Side-chain variation in an antibody Fv directed at a bacterial toxin

The target was a bacterial toxin with the sequence: MIEYEWDEAKRLSNLADHKLDFVDAWRVYEATDKVTHKSLYPHEERWVDLAEVEAVVLLLVYTMRGEAVRCISFRRAKRGRERNLYDGQDG

The starting Fv, with its heavy chain (HC) and light chain (LC) each numbered sequentially, was: VH: QVQLVQSGAEVKKPGASVKVSCKASGYIFTDYYMHWVRQAPGQGLEWMGRIEPYSGEAKYAPRLQDRVTMTRDTSTSTVYMELSSLRSEDTAVYYCARADFVFYNPFEYWGQGTTVTVSS VL: DVVMTQSPLSLPVTLGQPASISCKSSQSLVFSNGYNYLNWFQQRPGQSPRRLIYEGSKRDSGVPDRFSGSGSGTDFTLKISRVEAEDVGVYYCMQYLEDPYTFGQGTRLEIK

A model of the two together, with the target as the first chain:
């Protein structure tokens, strides 16, 4: 069983801003067809997963805390560079 | 359209404090870090620190950390930088600038700058 | 702190001629992911800085293709293939691999 964690204030703001709840982050992190990229954030190791969920490409930003997935941001992928990461047109 | 609009110019005496605001629009405020950078007259650029708007957590340049405080108000999409115990060498233009979480490539967008003059 | 050293500090250039600005860091700016944590900014007189180049070599949207960045690790170069009147200003490199973020001293480009 994969453990998920987050800052509760960020979960609430993410839900208000993006209408997506970190409690559902498993739908991206555990997706078999996800695409994973390393974030360029230099102050901790962060990852970006993209997966199609209910016909929408979603983007999850996270870091690992031991074996737990710590969610940082969860939203729809923006058109352009982010969507191209999922489609394989941008590295 | 992304905009960072800063508060107006300030004139202060040594020992006072100044609080500069930076109002963000055209994007989701909590998805981006906000940084502050200052520039003394005729001088280069000095990074002052950054704030994570979703948590309010800030990191400051060591040279300023005892005098600078960064805060935000998510309801107005505004970041504040307060510098206390002002000295004449704090006379500068103060800029806010953002960095995103995903690619983290800082300072694509800058505020217009706020001139702070510290004179006795 | 990471020290960023630019040269030259003053760069008079004839219109239409190339210009080159060097930026050296006191430590490597390439991270284990292969990316260089170095940006270039242009500041025109009386204006806020504008990012030109990110990740050492990638040109920002709307930046003319006469601007290019190159280099890796500790040595970086900004080139303008053909200087135009609108290029007058001060150019800064900045590292963002380690806190505090630090800038070079600036290179003032002028038309002679």
């Amino acid at each position: 069983m994969i453990e998920y964690e987050w800052d509760e204030a960020k979960r609430l703001s993410n839900l208000a801003d993006h209408k997506l709840d970190f409690v559902d982050a498993w739908r991206v992190y555990e997706a078999t067809d996800k695409v994973t990229h390393k974030s360029l954030y230099p102050h901790e190791e962060r990852w970006v997963d993209l997966a199609e969920v209910e016909a929408v490409v979603l983007l999850l930003v996270y870091t690992m805390r031991g074996e737990a997935v710590r969610c940082i941001s969860f939203r729809r992928a923006k058109r352009g560079r982010e969507r191209n990461l999922y489609d394989g047109q941008d590295g | 359209q992304v905009q960072l609009v800063q508060s107006g110019a300030e004139v202060k005496k040594p020992g006072a404090s100044v609080k500069v605001s930076c109002k963000a629009s055209g994007y989701i405020f909590t998805d981006y870090y906000m940084h502050w950078v200052r520039q003394a007259p005729g001088q280069g650029l000095e990074w002052m620190g950054r704030i994570e708007p979703y948590s309010g957590e800030a990191k400051y340049a060591p040279r300023l950390q005892d005098r600078v405080t960064m805060t935000r108000d998510t309801s107005t999409s505004t970041v504040y930088m307060e510098l206390s115990s002002l000295r004449s060498e704090d006379t500068a233009v103060y800029y806010c600038a953002r960095a995103d979480f995903v690619f983290y490539n800082p300072f694509e967008y800058w505020g217009q700058g706020t001139t702070v003059t510290v004179s006795s | 702190d990471v020290v960023m050293t630019q040269s030259p500090l003053s760069l008079p250039v004839t219109l239409g001629q190339p210009a080159s600005i060097s930026c050296k860091s006191s430590q490597s700016l390439v991270f284990s992911n292969g990316y260089n944590y170095l940006n270039w900014f242009q500041q025109r007189p009386g204006q806020s800085p504008r990012r030109l180049i990110y990740e050492g070599s990638k040109r920002d949207s709307g930046v003319p293709d006469r601007f290019s960045g190159s280099g890796s690790g500790t040595d970086f170069t900004l080139k303008i293939s053909r200087v135009e009147a609108e290029d007058v200003g001060v150019y800064y490199c900045m590292q963002y691999l380690e806190d505090p973020y630090t800038f070079g001293q600036g290179t003032r480009l002028e038309i002679k």

All structures and outcomes were computed rather than measured, so each ranking reflects a predicted interface and not an experiment.

1. The first trial introduced HC Tyr54→Phe in CDR-H2, where the tyrosine lay against target Lys10. The modelled interface improved, and this variant became the template, the design on which further mutations were made. Phe54 kept Lys10 and also reached target Arg46 and Ile72. Without its hydroxyl, the ring probably settled more easily among the nonpolar parts of these side chains.

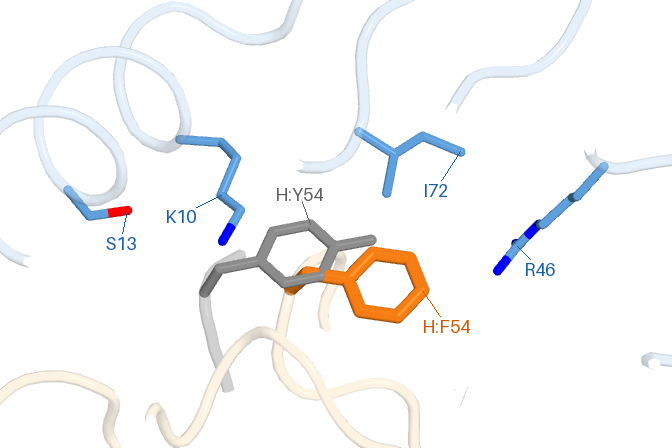
HC Tyr54→Phe, with the old side chain in gray, the new one in orange, and target Lys10, Ser13, Arg46 and Ile72 in blue. Dashes in these pictures mark polar contacts in a single prediction; the text counts only contacts that most of the models share.

2. HC Asn105→Glu altered a CDR-H3 residue that only grazed target Arg81. The variant ranked worse than the template. Glu105 formed a salt bridge with Arg81, but the bridge from HC Glu52 to target Arg46 and the hydrogen bond from HC Asp31 to target Ser73 disappeared, and these losses may have outweighed the gain.

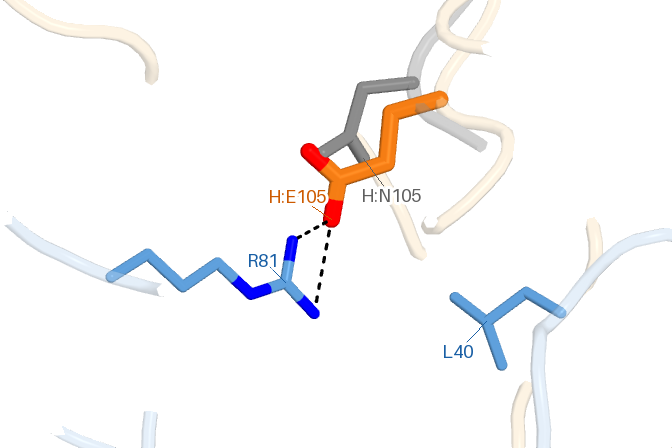
HC Asn105→Glu beside target Leu40 and Arg81.

3. LC Glu98→Tyr changed a CDR-L3 residue with no consistent target contact. The ranking was essentially unchanged. Tyr98 brushed target His43, apparently too lightly to matter, while HC Asp31 lost its salt bridge to target Lys10.

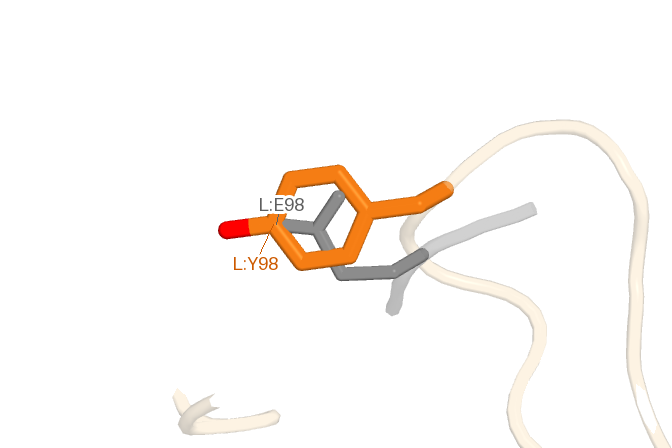
LC Glu98→Tyr, with no target residue near enough to be drawn.

4. HC Arg50, in CDR-H2, hydrogen-bonded to target Tyr41 and rested against target His43. The calculation disfavored HC Arg50→Ser. The complex could not be modelled reliably, so the idea that serine was too short to replace those contacts remains an inference.

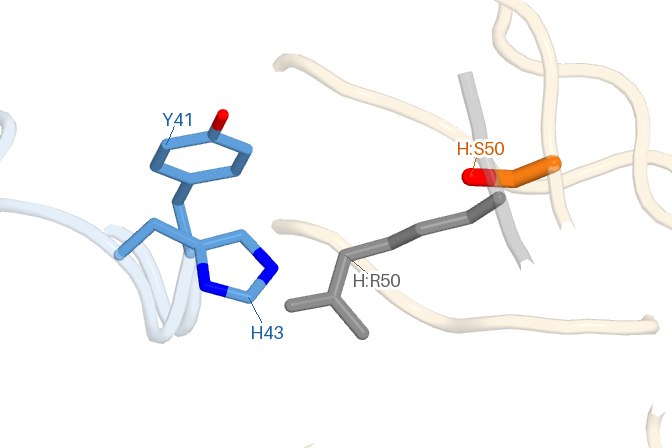
HC Arg50→Ser with target Tyr41 and His43.

5. HC Thr30→Lys replaced a CDR-H1 residue that hydrogen-bonded to target Lys10. The modelled interface deteriorated. Lys30 bonded to target Ser13 instead, and the salt bridge from HC Glu52 to target Arg46 was lost. A long, positively charged side chain may have been a poor neighbor for target Lys10.

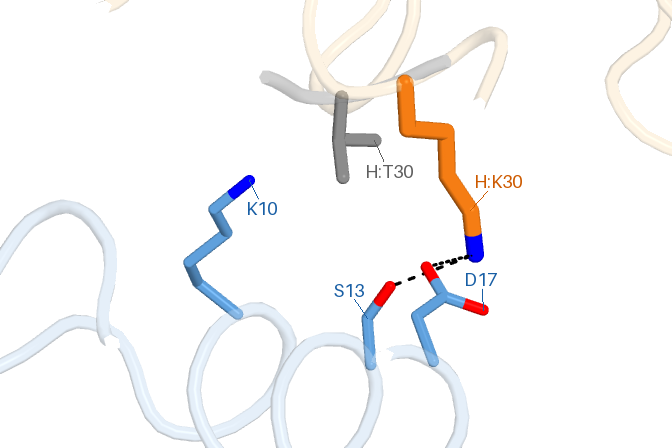
HC Thr30→Lys near target Lys10, Ser13 and Asp17.

6. HC Tyr32→Trp enlarged a CDR-H1 residue that formed a hydrogen bond with target Lys78. This variant ranked worse. No dependable binding geometry emerged, although the bulk of the indole and the absence of the phenolic hydroxyl are both plausible causes.

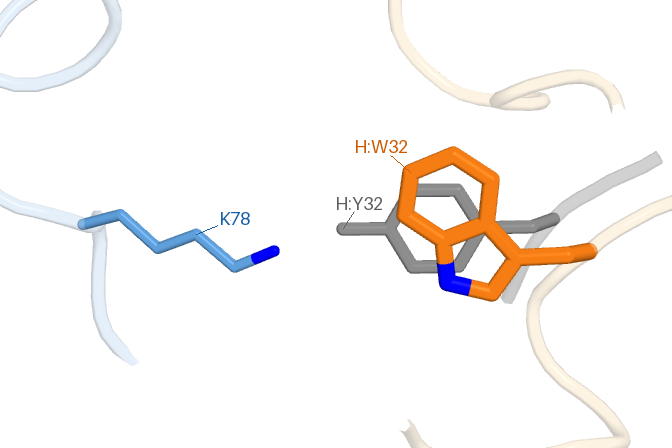
HC Tyr32→Trp next to target Lys78.

7. HC Tyr33→Phe removed the hydroxyl from a CDR-H1 residue that packed against target Tyr41 and hydrogen-bonded to target Arg46. The modelled interface improved greatly, and the mutation joined HC Phe54 in the template. Phe33 retained the Tyr41 contact and gave up the hydrogen bond. Since Arg46 already paired with HC Glu52, burying the hydroxyl may have cost more than its bond returned, though the contacts alone did not explain so large a gain.

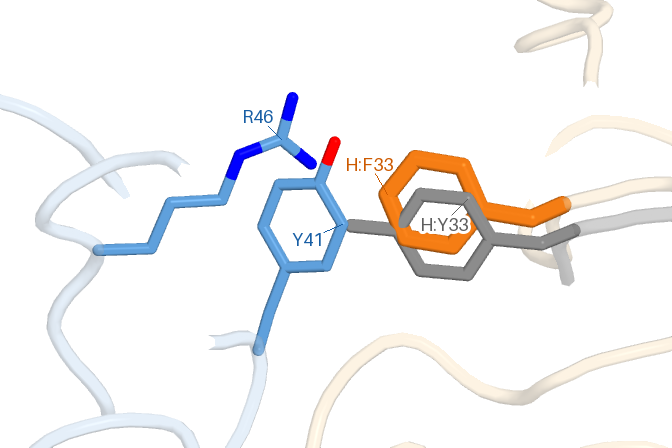
HC Tyr33→Phe with target Tyr41 and Arg46.

8. In CDR-H3, HC Phe101 lay against target Ile72 and bonded through its backbone to target Ser39. HC Phe101→Asp was strongly disfavored. Asp101 formed a salt bridge with target Arg75 but lost both earlier contacts and sat close to target Glu82. Lost packing and charge repulsion probably outweighed the new ion pair.

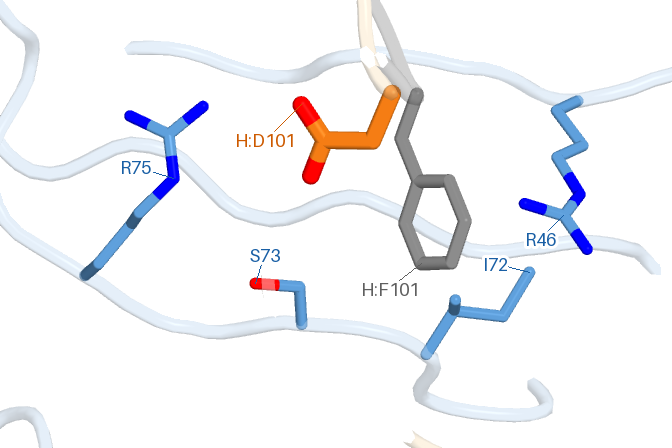
HC Phe101→Asp among target Arg46, Ile72, Ser73 and Arg75.

9. HC Arg50→Tyr placed an aromatic ring where arginine engaged target Tyr41 and His43. It ranked far worse than the template. Tyrosine preserved a hydrogen bond to Tyr41 but not the packing against His43, suggesting that arginine's reach or charge mattered beyond that bond.

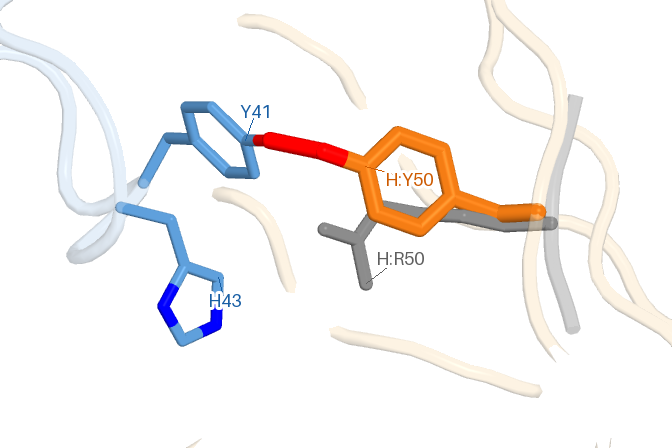
HC Arg50→Tyr beside target Tyr41 and His43.

10. HC Arg50→Thr put a small, branched residue at the same site, facing target Tyr41 and His43. The modelled interface deteriorated sharply. Thr50 made no persistent target contact, and HC Thr30 and Asp31 lost their bonds to target Lys10. Like serine, threonine was probably too short to span the gap.

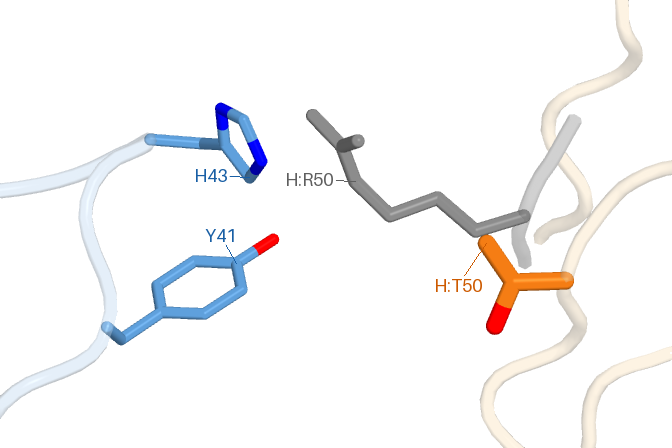
HC Arg50→Thr shown with target Tyr41 and His43.

11. LC Glu55→Asp shortened a CDR-L2 side chain that formed a salt bridge with target Arg81. The calculation strongly disfavored it. Asp55 had no stable target contact, and the main-chain hydrogen bond between HC Val102 and target Leu40 also vanished. With the charge unchanged, the likely cause was the missing methylene's worth of reach.

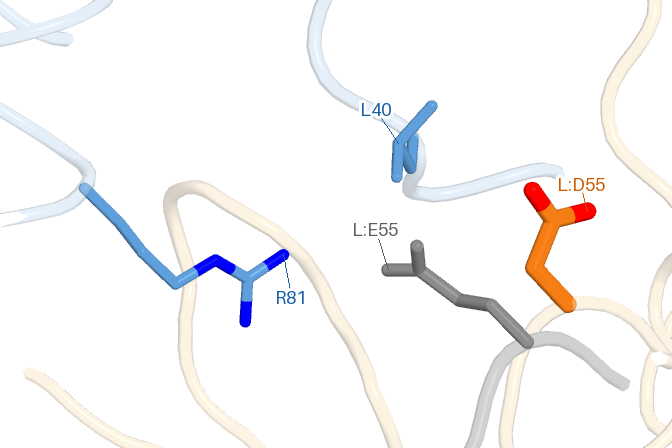
LC Glu55→Asp with target Leu40 and Arg81.

12. HC Phe54→Leu exchanged the ring that, in this template, touched target Lys10 and Ile72 for an aliphatic group. The variant ranked worse. Leu54 kept only Ile72, and HC Thr30 lost its backbone bond to Lys10. Taken with the first trial, this suggested a preference for a side chain both aromatic and nonpolar.

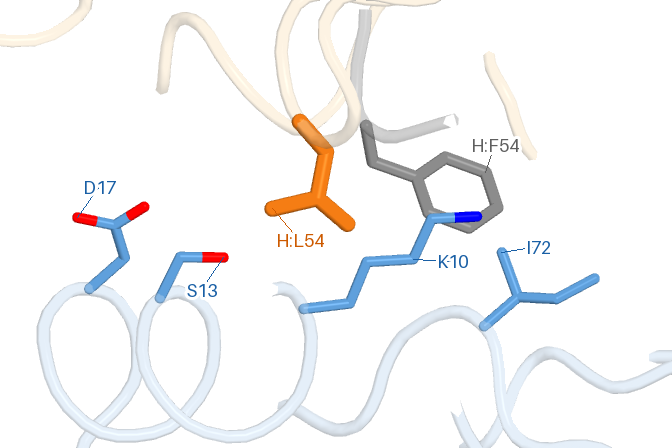
HC Phe54→Leu among target Lys10, Ser13, Asp17 and Ile72.

13. LC Tyr101, in CDR-L3, both packed against and hydrogen-bonded to target His43. With LC Tyr101→Phe, the modelled interface deteriorated greatly. The new ring scarcely met His43, and HC Arg50 also lost its packing there. This hydroxyl may have held the histidine in place for both chains.

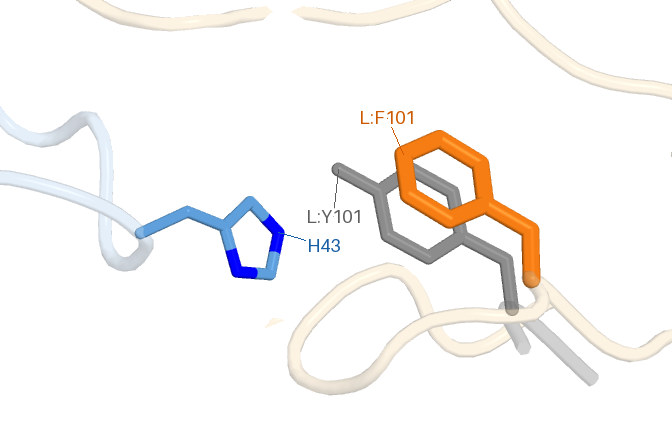
LC Tyr101→Phe next to target His43.

14. HC Phe33→Ser removed the ring resting on target Tyr41. The result ranked far worse. Ser33 had no lasting target contact, and HC Glu52 traded its salt bridge with target Arg46 for a hydrogen bond to Tyr41. Across tyrosine, phenylalanine and serine, the useful feature appeared to be the ring, preferably without a hydroxyl.

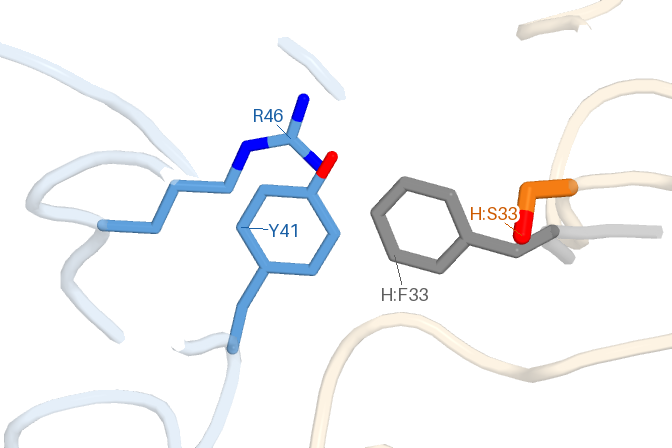
HC Phe33→Ser beside target Tyr41 and Arg46.

15. LC Tyr37→Phe altered a CDR-L1 residue that lay against target Leu40 and Pro42 and hydrogen-bonded to the Leu40 backbone. The mutation was disfavored. Phe37 kept the packing and lost only the bond, probably leaving a polar backbone group without its partner.

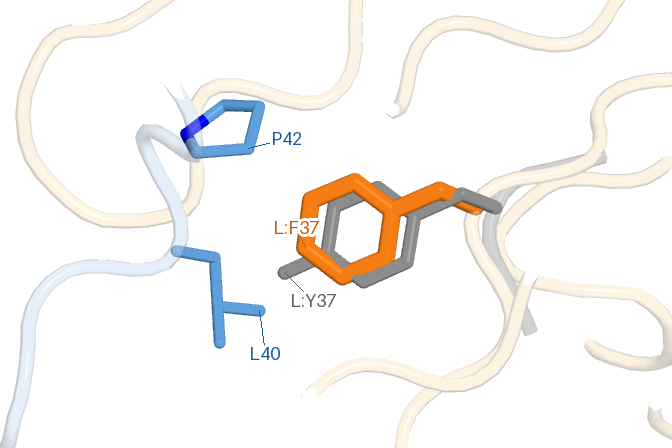
LC Tyr37→Phe with target Leu40 and Pro42.

16. LC Asp99→Asn neutralized a CDR-L3 residue in marginal contact with target His43. The variant ranked far worse. Asn99 remained just as peripheral, but the Fv shifted on the toxin, and HC Thr30 and Asp31 lost hydrogen bonds to target Lys10 and Ser73, respectively. The charge may have helped to orient the loops, although the local contacts offered no explanation.

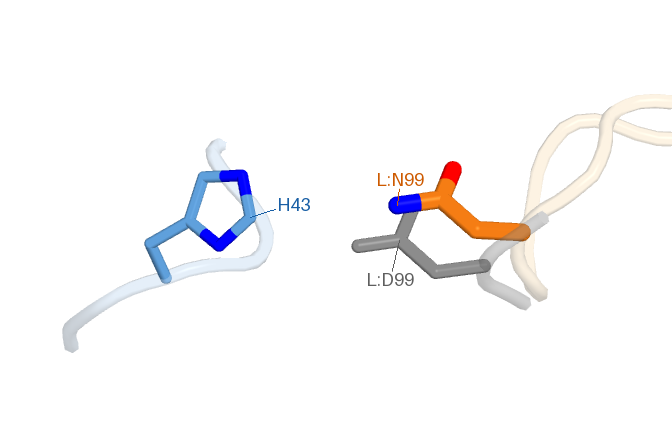
LC Asp99→Asn near target His43.

17. LC Glu98→Tyr was tried on the template carrying HC Phe33, in which Glu98 lightly touched target His43. The calculation favored the mutation, and it entered the template. Tyr98 likewise only skimmed His43, but neighboring LC Leu97 now packed against target Pro42. The benefit was probably indirect and, given the neutral third trial, dependent on the surrounding sequence.

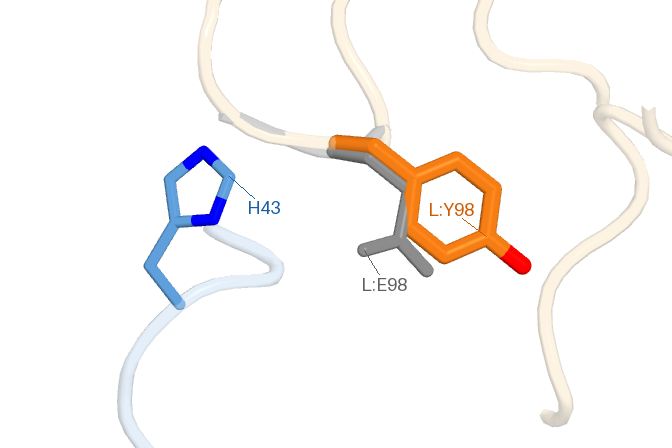
LC Glu98→Tyr shown with target His43.

18. HC Phe103→Val reduced a CDR-H3 side chain lodged among target Leu40, Arg81, Glu82 and Leu85. The modelled interface deteriorated severely. Val103 reached only Arg81, and HC Thr30 and Asp31 lost their bonds to target Lys10. Valine was presumably too small to cover this surface.

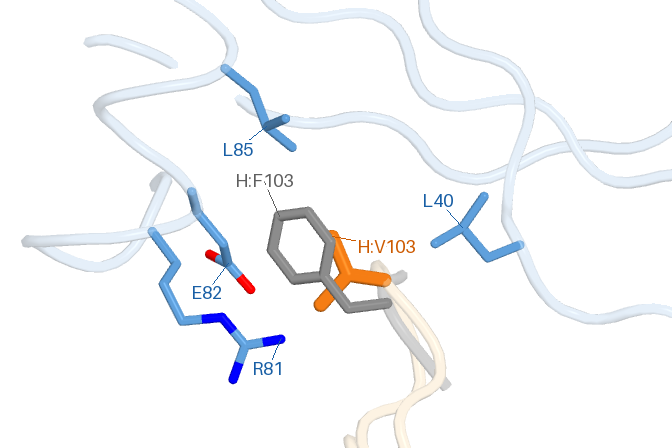
HC Phe103→Val among target Leu40, Arg81, Glu82 and Leu85.

The best design overall combined HC Tyr33→Phe, HC Tyr54→Phe and LC Glu98→Tyr. It ranked far better than the starting Fv, and its interface was predicted with confidence. Its sequence was: VH: QVQLVQSGAEVKKPGASVKVSCKASGYIFTDYFMHWVRQAPGQGLEWMGRIEPFSGEAKYAPRLQDRVTMTRDTSTSTVYMELSSLRSEDTAVYYCARADFVFYNPFEYWGQGTTVTVSS VL: DVVMTQSPLSLPVTLGQPASISCKSSQSLVFSNGYNYLNWFQQRPGQSPRRLIYEGSKRDSGVPDRFSGSGSGTDFTLKISRVEAEDVGVYYCMQYLYDPYTFGQGTRLEIK

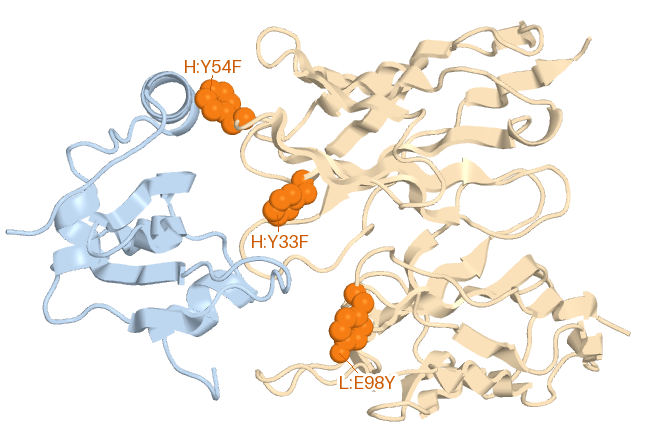
The whole final complex, with the target in pale blue, the binder in pale orange and the side chains that differ from the start as orange spheres.

Taken together, the predictions favored nonpolar aromatic rings at the HC packing sites: Phe33 on target Tyr41, Phe54 beside target Lys10, Phe101 on target Ile72, and Phe103 between target Leu40 and the helix bearing Arg81 to Leu85. They also favored well-placed polar groups along the target loop from Ser39 to His43, supplied by HC Arg50, the CDR-H3 backbone and the hydroxyls of LC Tyr37 and Tyr101. Target Arg81 was better served by glutamate than by aspartate at LC position 55. HC Thr30, HC Tyr32 and LC Asp99 were best retained, while LC Tyr98 helped only once HC Phe33 was present.

The calculation disfavored shrinking the contact residues, adding charge or bulk at HC positions 30 and 32, and gaining a salt bridge at the expense of existing contacts. Removing a tyrosine hydroxyl was favored at HC positions 33 and 54, but disfavored where that hydroxyl bonded to the target's Leu40 backbone or His43.